Target, DUF5133 domain-containing protein: MLMAHPAVLEELLRRYEELRTRHGEAAARQLEDVSYTLCVSTGTRDIAAALTVARDQLRRSAPRRDDVVSA

Starting minibinder: SVIRRATVELRLDGEEYEITFELYDDEPPSLEQEEFELEDGKIYNVYYPYRREGDTIRVVFTITDENGNLLELFRREPELQ

Here is the predicted structure of the unmutated complex.
Amino acid sequence: MLMAHPAVLEELLRRYEELRTRHGEAAARQLEDVSYTLCVSTGTRDIAAALTVARDQLRRSAPRRDDVVSA
Amino acid sequence: SVIRRATVELRLDGEEYEITFELYDDEPPSLEQEEFELEDGKIYNVYYPYRREGDTIRVVFTITDENGNLLELFRREPELQ
Repeated sequence: MLMAHPAVLEELLRRYEELRTRHGEAAARQLEDVSYTLCVSTGTRDIAAALTVARDQLRRSAPRRDDVVSA
Repeated sequence: SVIRRATVELRLDGEEYEITFELYDDEPPSLEQEEFELEDGKIYNVYYPYRREGDTIRVVFTITDENGNLLELFRREPELQ
């Protein structure tokens, strides 16, 4: 399945984590939309799988995100 | 297999763009990406996962600036014709 660019996946994950702690209908709707986006982007049908795949994708493609060696 | 169509209007800083979807009955979910350069030269990247939901499509638009910063995220559910 086609995956989004790492920068977009990172922003989607950040948004997901932020939204899951908020209250209200608007936050719940936005959480559904982000979860849907993550599922389609990762080729999965549930959010737990989507989070796992997205985080693994970012790990594999993100040398600049770690503060170890500059590579 | 039969192809059916839906259209969605996307508004970026007052400029209107039209996105057309053409889907088979059992088409799997897809993710599309498109870059829009506006009249003033501003660039937006639009990521839109979508899948068919019977006679409708569920699509969620993720709009970023050219550096990948998230600006908007919203859902549309157009009807297939």

All structures and binding outcomes here came from computed models of the complex, not from measurements.

## Step 1: Binder Arg51 and Val60

The binder received tyrosine in place of Arg51 and lysine in place of Val60. Arg51, on strand 4, had rested against target Tyr36, and Val60, on strand 5, against target Asp33 and Tyr36. In simulations of the complex, this variant bound far less favorably than the parent sequence, the best design up to that point, and it was dropped. No reliable binding pose emerged. Burying a charge at position 60 may have been costly, but the swaps were not separated.

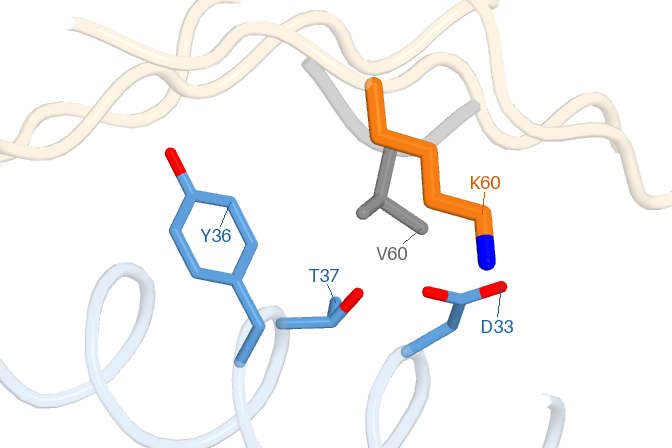
Lysine (orange) in place of Val60 (gray), laid onto the earlier design's pose, with target Asp33, Tyr36 and Thr37 in blue. These views use one predicted model apiece and draw its polar contacts as dashes; a bond that most other predictions lack is treated as absent in the text.

## Step 2: Binder Arg51

This step put lysine in place of Arg51, a neighbor of target Tyr36. The variant's predicted affinity probably stayed level with that of the parent sequence, which was retained. Lys51 made a backbone hydrogen bond to target Tyr36, suggesting that either long, positive side chain could serve here.

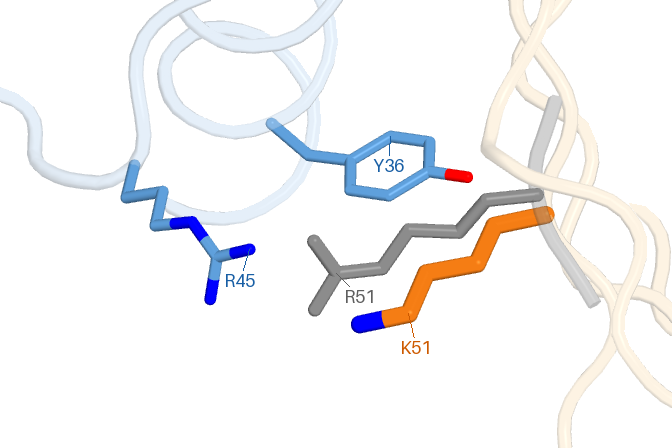
Lysine in place of Arg51, with target Tyr36 and Arg45.

## Step 3: Binder Leu31 and Tyr47

Methionine in place of Leu31 came with arginine in place of Tyr47. Leu31, on strand 3, had packed against target Leu2, while Tyr47, on strand 4, had grazed target His5 and Val8. There was reason to expect weaker binding, and neither swap was kept. The variant could not be placed on the target with confidence. Arginine may have been a poor substitute for a ring near the nonpolar target Val8, though either swap could have been responsible.

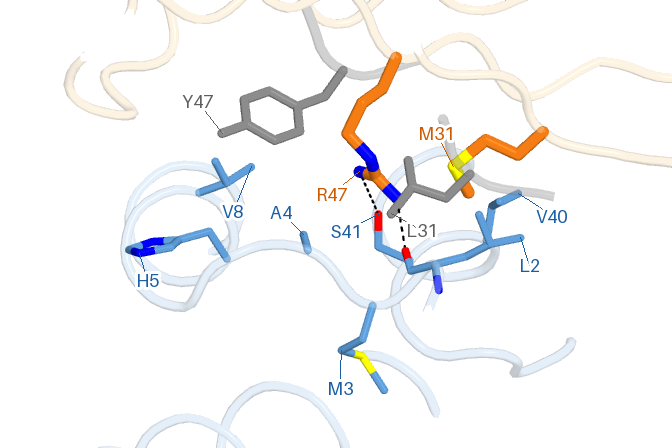
Methionine in place of Leu31 and arginine in place of Tyr47, with target Leu2, His5, Val8 and nearby residues.

## Step 4: Binder Arg58

Strand 5 took valine in place of Arg58, which had only brushed target Tyr36. The modelled variant bound less favorably than the parent sequence and was set aside. Its pose was uncertain. The faint original contact did not explain the loss, although a long, positive side chain may have suited the acidic target residues Glu32 and Asp33.

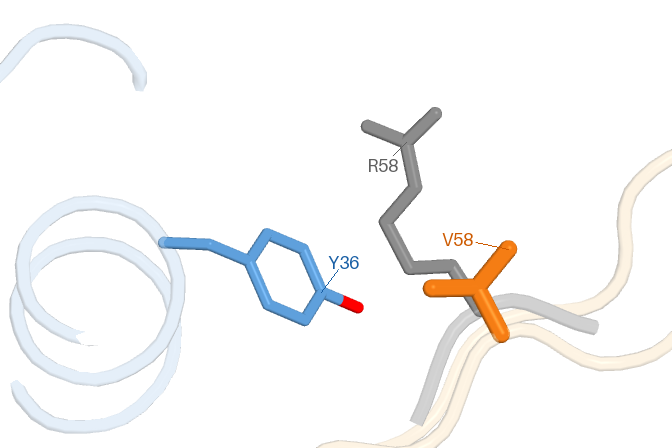
Valine in place of Arg58, with target Tyr36.

## Step 5: Binder Ile43 and Glu79

The swaps were threonine in place of Ile43, on strand 4, and proline in place of Glu79, in a loop. Neither old residue had touched the target consistently. Computed affinity probably remained about the same, and the parent sequence stood. The new residues made no lasting contact either, which likely explained the tolerance.

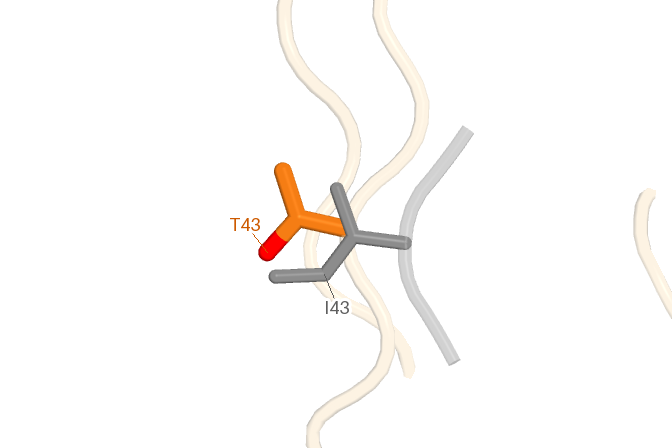
Threonine in place of Ile43, with no target residue near enough to draw.

## Step 6: Binder Arg58 and Phe74

Methionine in place of Arg58 was paired with aspartate in place of Phe74. Arg58 had lightly touched target Tyr36, and Phe74, on strand 6, had lacked a regular target partner. The pair was expected to make binding much weaker and was discarded. No dependable pose was found. Losing a positive charge and adding a negative one may have been unfavorable near acidic target residues, and aspartate, a poor strand former, could also have unsettled the sheet.

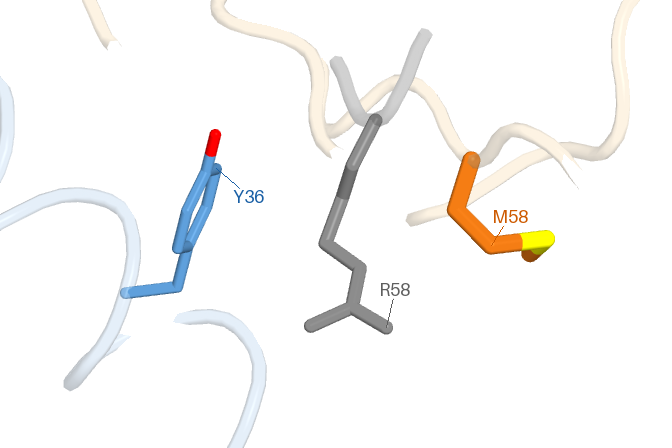
Methionine in place of Arg58, with target Tyr36.

## Step 7: Binder Tyr50 and Phe74

This step combined glutamine in place of Tyr50 with histidine in place of Phe74. Tyr50, on strand 4, had just reached target Tyr36, whereas Phe74 had made no persistent contact. In simulations, the variant bound far less favorably than the parent sequence, so both swaps were left behind. Its position on the target was unresolved. The old contacts did not account for so large a loss; one or both rings may have supported the binder's own fold.

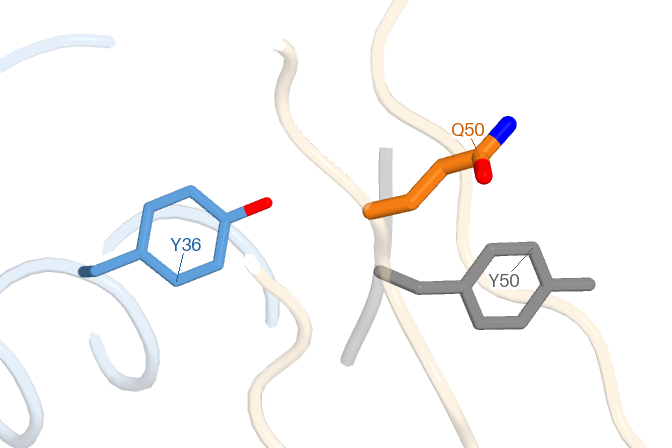
Glutamine in place of Tyr50, with target Tyr36.

## Step 8: Binder Tyr50

Glutamate in place of Tyr50 was tried alone, removing the ring that had skimmed target Tyr36. Predicted affinity probably sank far below that of the parent sequence, and tyrosine stayed. There was no trustworthy pose to inspect. Position 50 seemed to matter more than its contact implied, perhaps because the ring stabilized the sheet in a way that neither glutamate nor glutamine could.

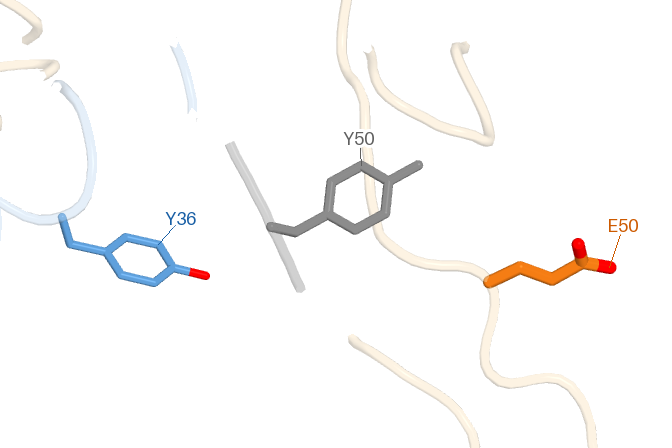
Glutamate in place of Tyr50, laid onto the earlier design's pose, with target Tyr36.

## Step 9: Binder Arg58

Next came leucine in place of Arg58, at the fringe of target Tyr36. There was reason to expect that the swap weakened binding, and it was not adopted. The models gave no convincing pose. Valine, methionine and leucine had now all appeared here in poorer variants, suggesting that a nonpolar side chain could not replace arginine's charge and reach.

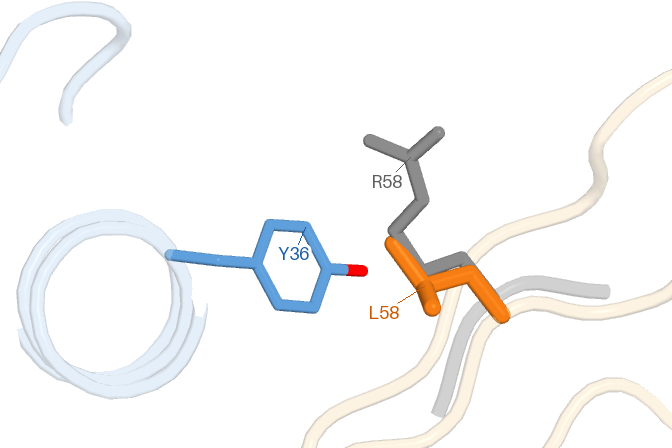
Leucine in place of Arg58, with target Tyr36.

## Step 10: Binder Tyr24

Strand 2 received glutamate in place of Tyr24, which had held no stable contact with the target. In the simulated complex, the variant bound about as favorably as the parent sequence, which remained in use. Glu24 did not engage the target either, so its charge probably lay too far away to matter.

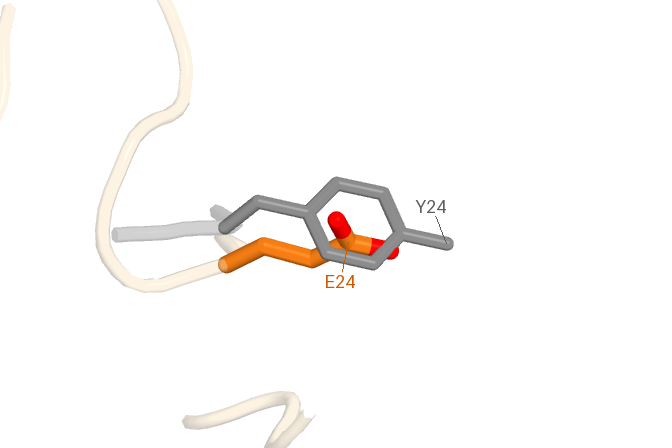
Glutamate in place of Tyr24, with no target residue close enough to show.

## Step 11: Binder Val2 and Leu31

Serine in place of Val2 accompanied methionine in place of Leu31. Val2, in a loop, had had no consistent target contact, while Leu31 had leaned on target Leu2. Modelled affinity probably held level with the parent sequence, and neither swap was carried forward. Ser2 stayed out of the interface, and Met31 lay against target Ala4 and Ser41, apparently an even trade in packing. This pointed to Arg47 as the likelier cause of the loss in step 3.

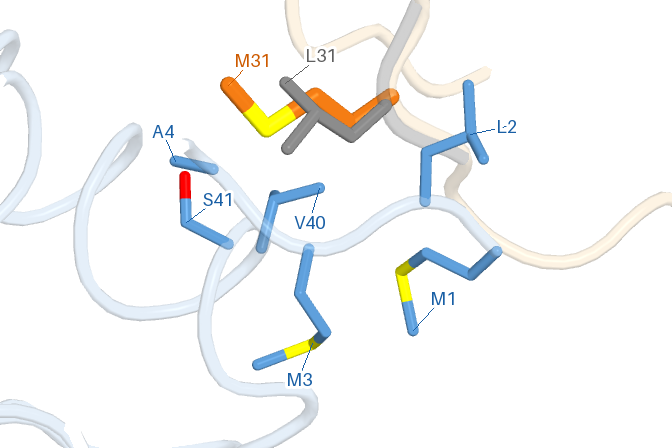
Methionine in place of Leu31, with target Met1 through Ala4, Val40 and Ser41.

## Step 12: Binder Leu70

A binder loop took arginine in place of Leu70, which had packed against target Glu11. The swap was expected to make binding far weaker and was rejected. Although arginine could in principle pair with glutamate, no credible pose supported such a bridge. The site may have needed a nonpolar side chain against the target helix.

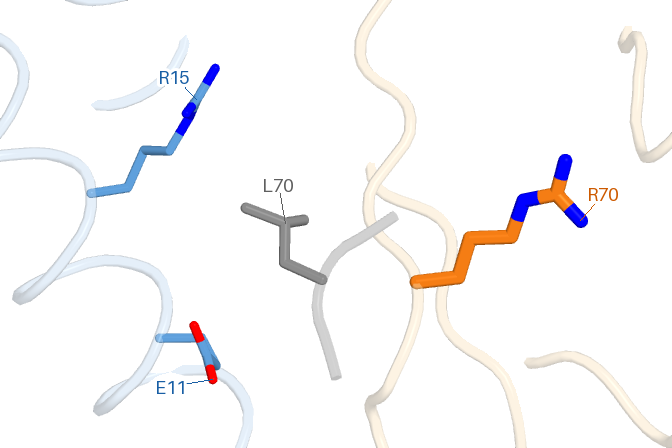
Arginine in place of Leu70, laid onto the earlier design's pose, with target Glu11 and Arg15.

## Step 13: Binder Val60

This step placed glutamate in place of Val60, which had sat against target Asp33 and Tyr36. In simulations, the variant bound much less favorably than the parent sequence, and valine was retained. No clear pose formed. Glutamate would probably have been partly buried beside the like-charged target Asp33. Step 1 hinted that the opposite charge was unwelcome too.

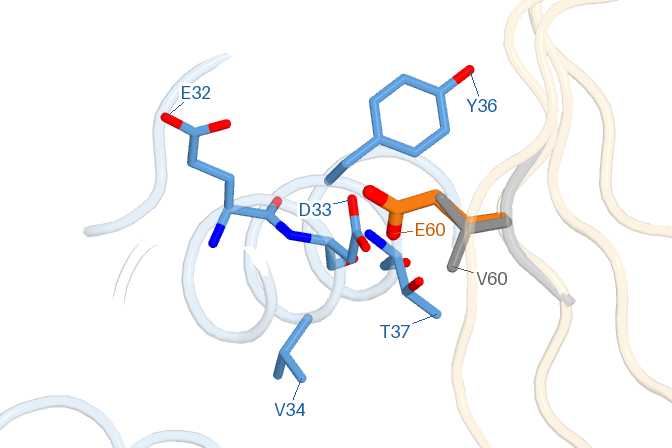
Glutamate in place of Val60, laid onto the earlier design's pose, with target Glu32, Asp33, Val34, Tyr36 and Thr37.

## Step 14: Binder Tyr47 and Val60

Methionine in place of Tyr47 was combined with tyrosine in place of Val60. Tyr47 had brushed target His5 and Val8, and Val60 had fitted against target Asp33 and Tyr36. Predicted affinity probably fell far below that of the parent sequence, so the pair was dropped. The binding arrangement was uncertain. Tyrosine may have been too bulky for valine's space, but losing the ring at position 47 could also have contributed.

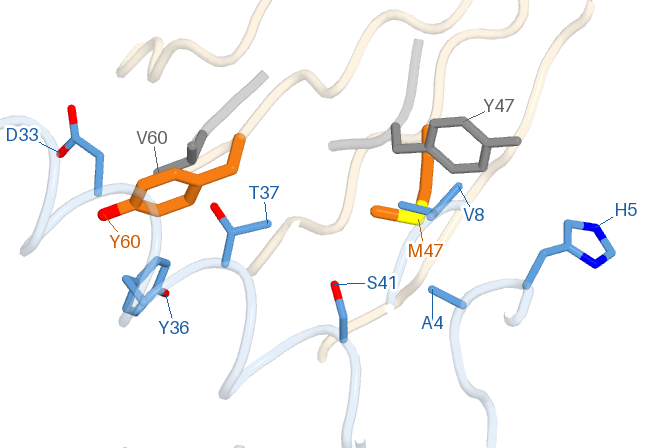
Tyrosine in place of Val60 and methionine in place of Tyr47, with target His5, Val8, Asp33, Tyr36 and nearby residues.

## Step 15: Binder Gly68

The swap was phenylalanine in place of Gly68, a loop residue that had scarcely reached target Glu11. There was reason to expect much stronger binding, and the variant became the parent sequence. Phe68 packed against target His5, Ala7 and Val8. Its ring likely covered a largely nonpolar patch at the start of the target helix that glycine, lacking a side chain, had left exposed.

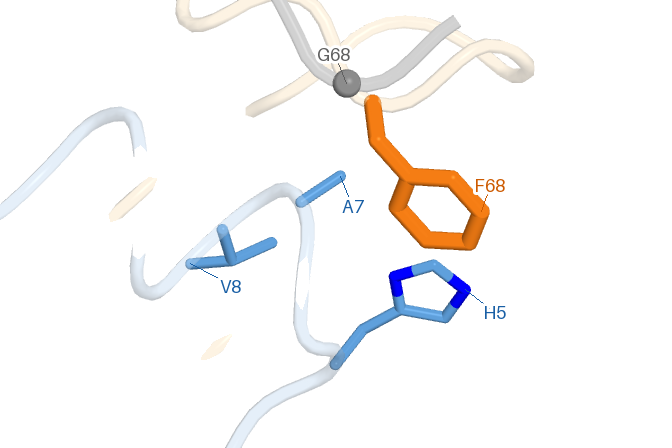
Phenylalanine in place of Gly68, with target His5, Ala7 and Val8.

## Step 16: Binder Leu70

With Phe68 present, the same loop received methionine in place of Leu70, which had rested on target Glu11. The modelled variant bound more favorably than the parent sequence and replaced it. Met70 kept that contact and also reached target Leu12 and Arg15. A longer, flexible side chain seemed to fit along the helix, provided that it was nonpolar, unlike the arginine of step 12.

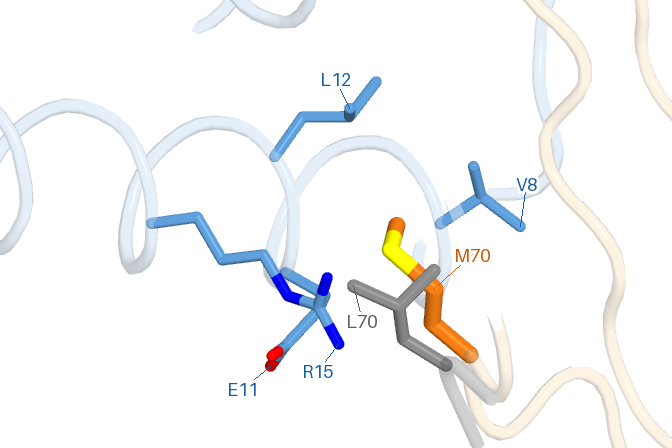
Methionine in place of Leu70, with target Val8, Glu11, Leu12 and Arg15.

## Step 17: Binder Leu31 and Pro49

Isoleucine in place of Leu31 came with alanine in place of Pro49, on strand 4. In the current parent sequence, Leu31 had touched target Leu2 and Ser41, and Pro49 target Thr37 and Val40. Computed affinity probably rose above that of the parent sequence, and both swaps were carried forward. The new residues touched the same partners, so contacts did not explain the gain. Isoleucine favors strands and alanine restores the backbone NH that proline lacks, so either might have steadied the sheet.

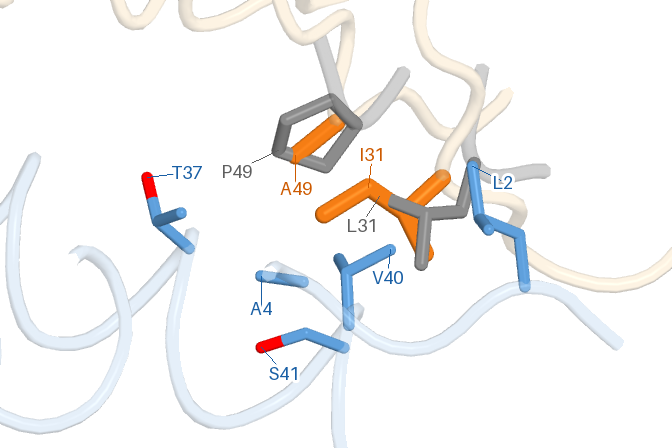
Isoleucine in place of Leu31 and alanine in place of Pro49, with target Leu2, Ala4, Thr37, Val40 and Ser41.

## Step 18: Binder Glu32 and Tyr47

Histidine in place of the binder's Glu32, on strand 3, was paired with tryptophan in place of Tyr47. The glutamate had grazed target Leu2. Tyr47 by now lay against target Ala4 and Val8 and hydrogen-bonded to the backbone of target His5. The pair was expected to weaken binding and was not kept.

His32 had no lasting target contact, and Trp47 packed against target Ala4, His5 and Val8 without the hydrogen bond. Elsewhere, binder Ile31 gained contact with target Met3, while binder Phe68 lost target Val8. The larger ring may have cost the bond and crowded Phe68, although its effect was not isolated.

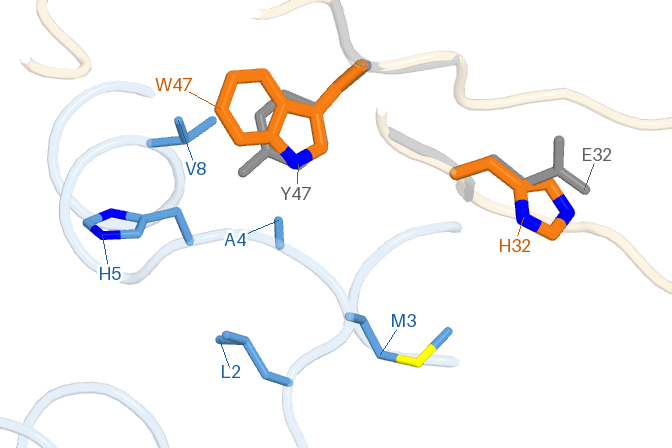
Tryptophan in place of Tyr47 and histidine in place of binder Glu32, with target Leu2 through His5 and Val8.

## What the predictions favored

The best design came from step 17. It carried Ile31, Ala49, Phe68 and Met70, had a confidently modelled interface, and was predicted to bind far better than the starting minibinder.

Final sequence: SVIRRATVELRLDGEEYEITFELYDDEPPSIEQEEFELEDGKIYNVYYAYRREGDTIRVVFTITDENFNMLELFRREPELQ

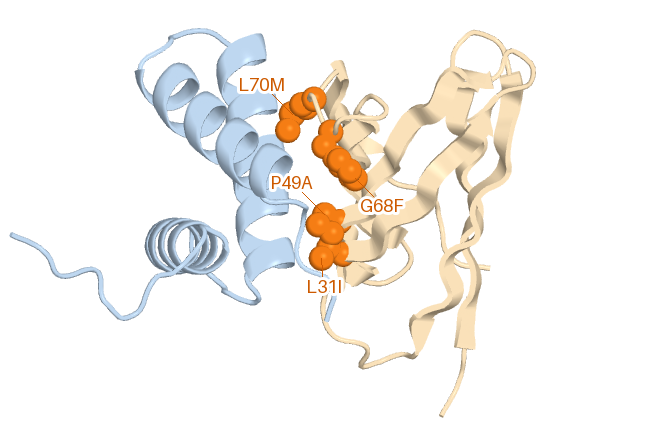
The whole final complex, with the target pale blue, the binder pale orange and the side chains that differ from the start as orange spheres.

The predictions favored nonpolar loop residues against the target's first helix: an aromatic ring at binder position 68 over target His5 and Val8, and methionine at 70 along target Glu11, Leu12 and Arg15. Nearby, tyrosine at binder position 47 combined packing with a hydrogen bond to the target backbone.

On the binder's sheet, they favored compact nonpolar side chains, with Ile31 against target Leu2 and Ser41, Ala49 against target Thr37 and Val40, and Val60 against target Asp33 and Tyr36. Long, positive side chains suited the region around target Tyr36. Arginine or lysine served at binder position 51, and in the final model binder Arg58 formed a salt bridge with target Glu32 and a backbone hydrogen bond to target Tyr36. Other binder contacts were never varied: Arg75 bridged to target Glu32 and Asp33, Leu73 lay against target Asp33 and Val34, and Pro29 met target Val40.

The predictions argued against glutamate at binder positions 50 and 60, arginine at 70, and nonpolar replacements for Arg58. Less firmly, since the evidence came from paired swaps, they also disfavored lysine or a bulky ring at binder position 60 and replacing binder Tyr47 or Phe74.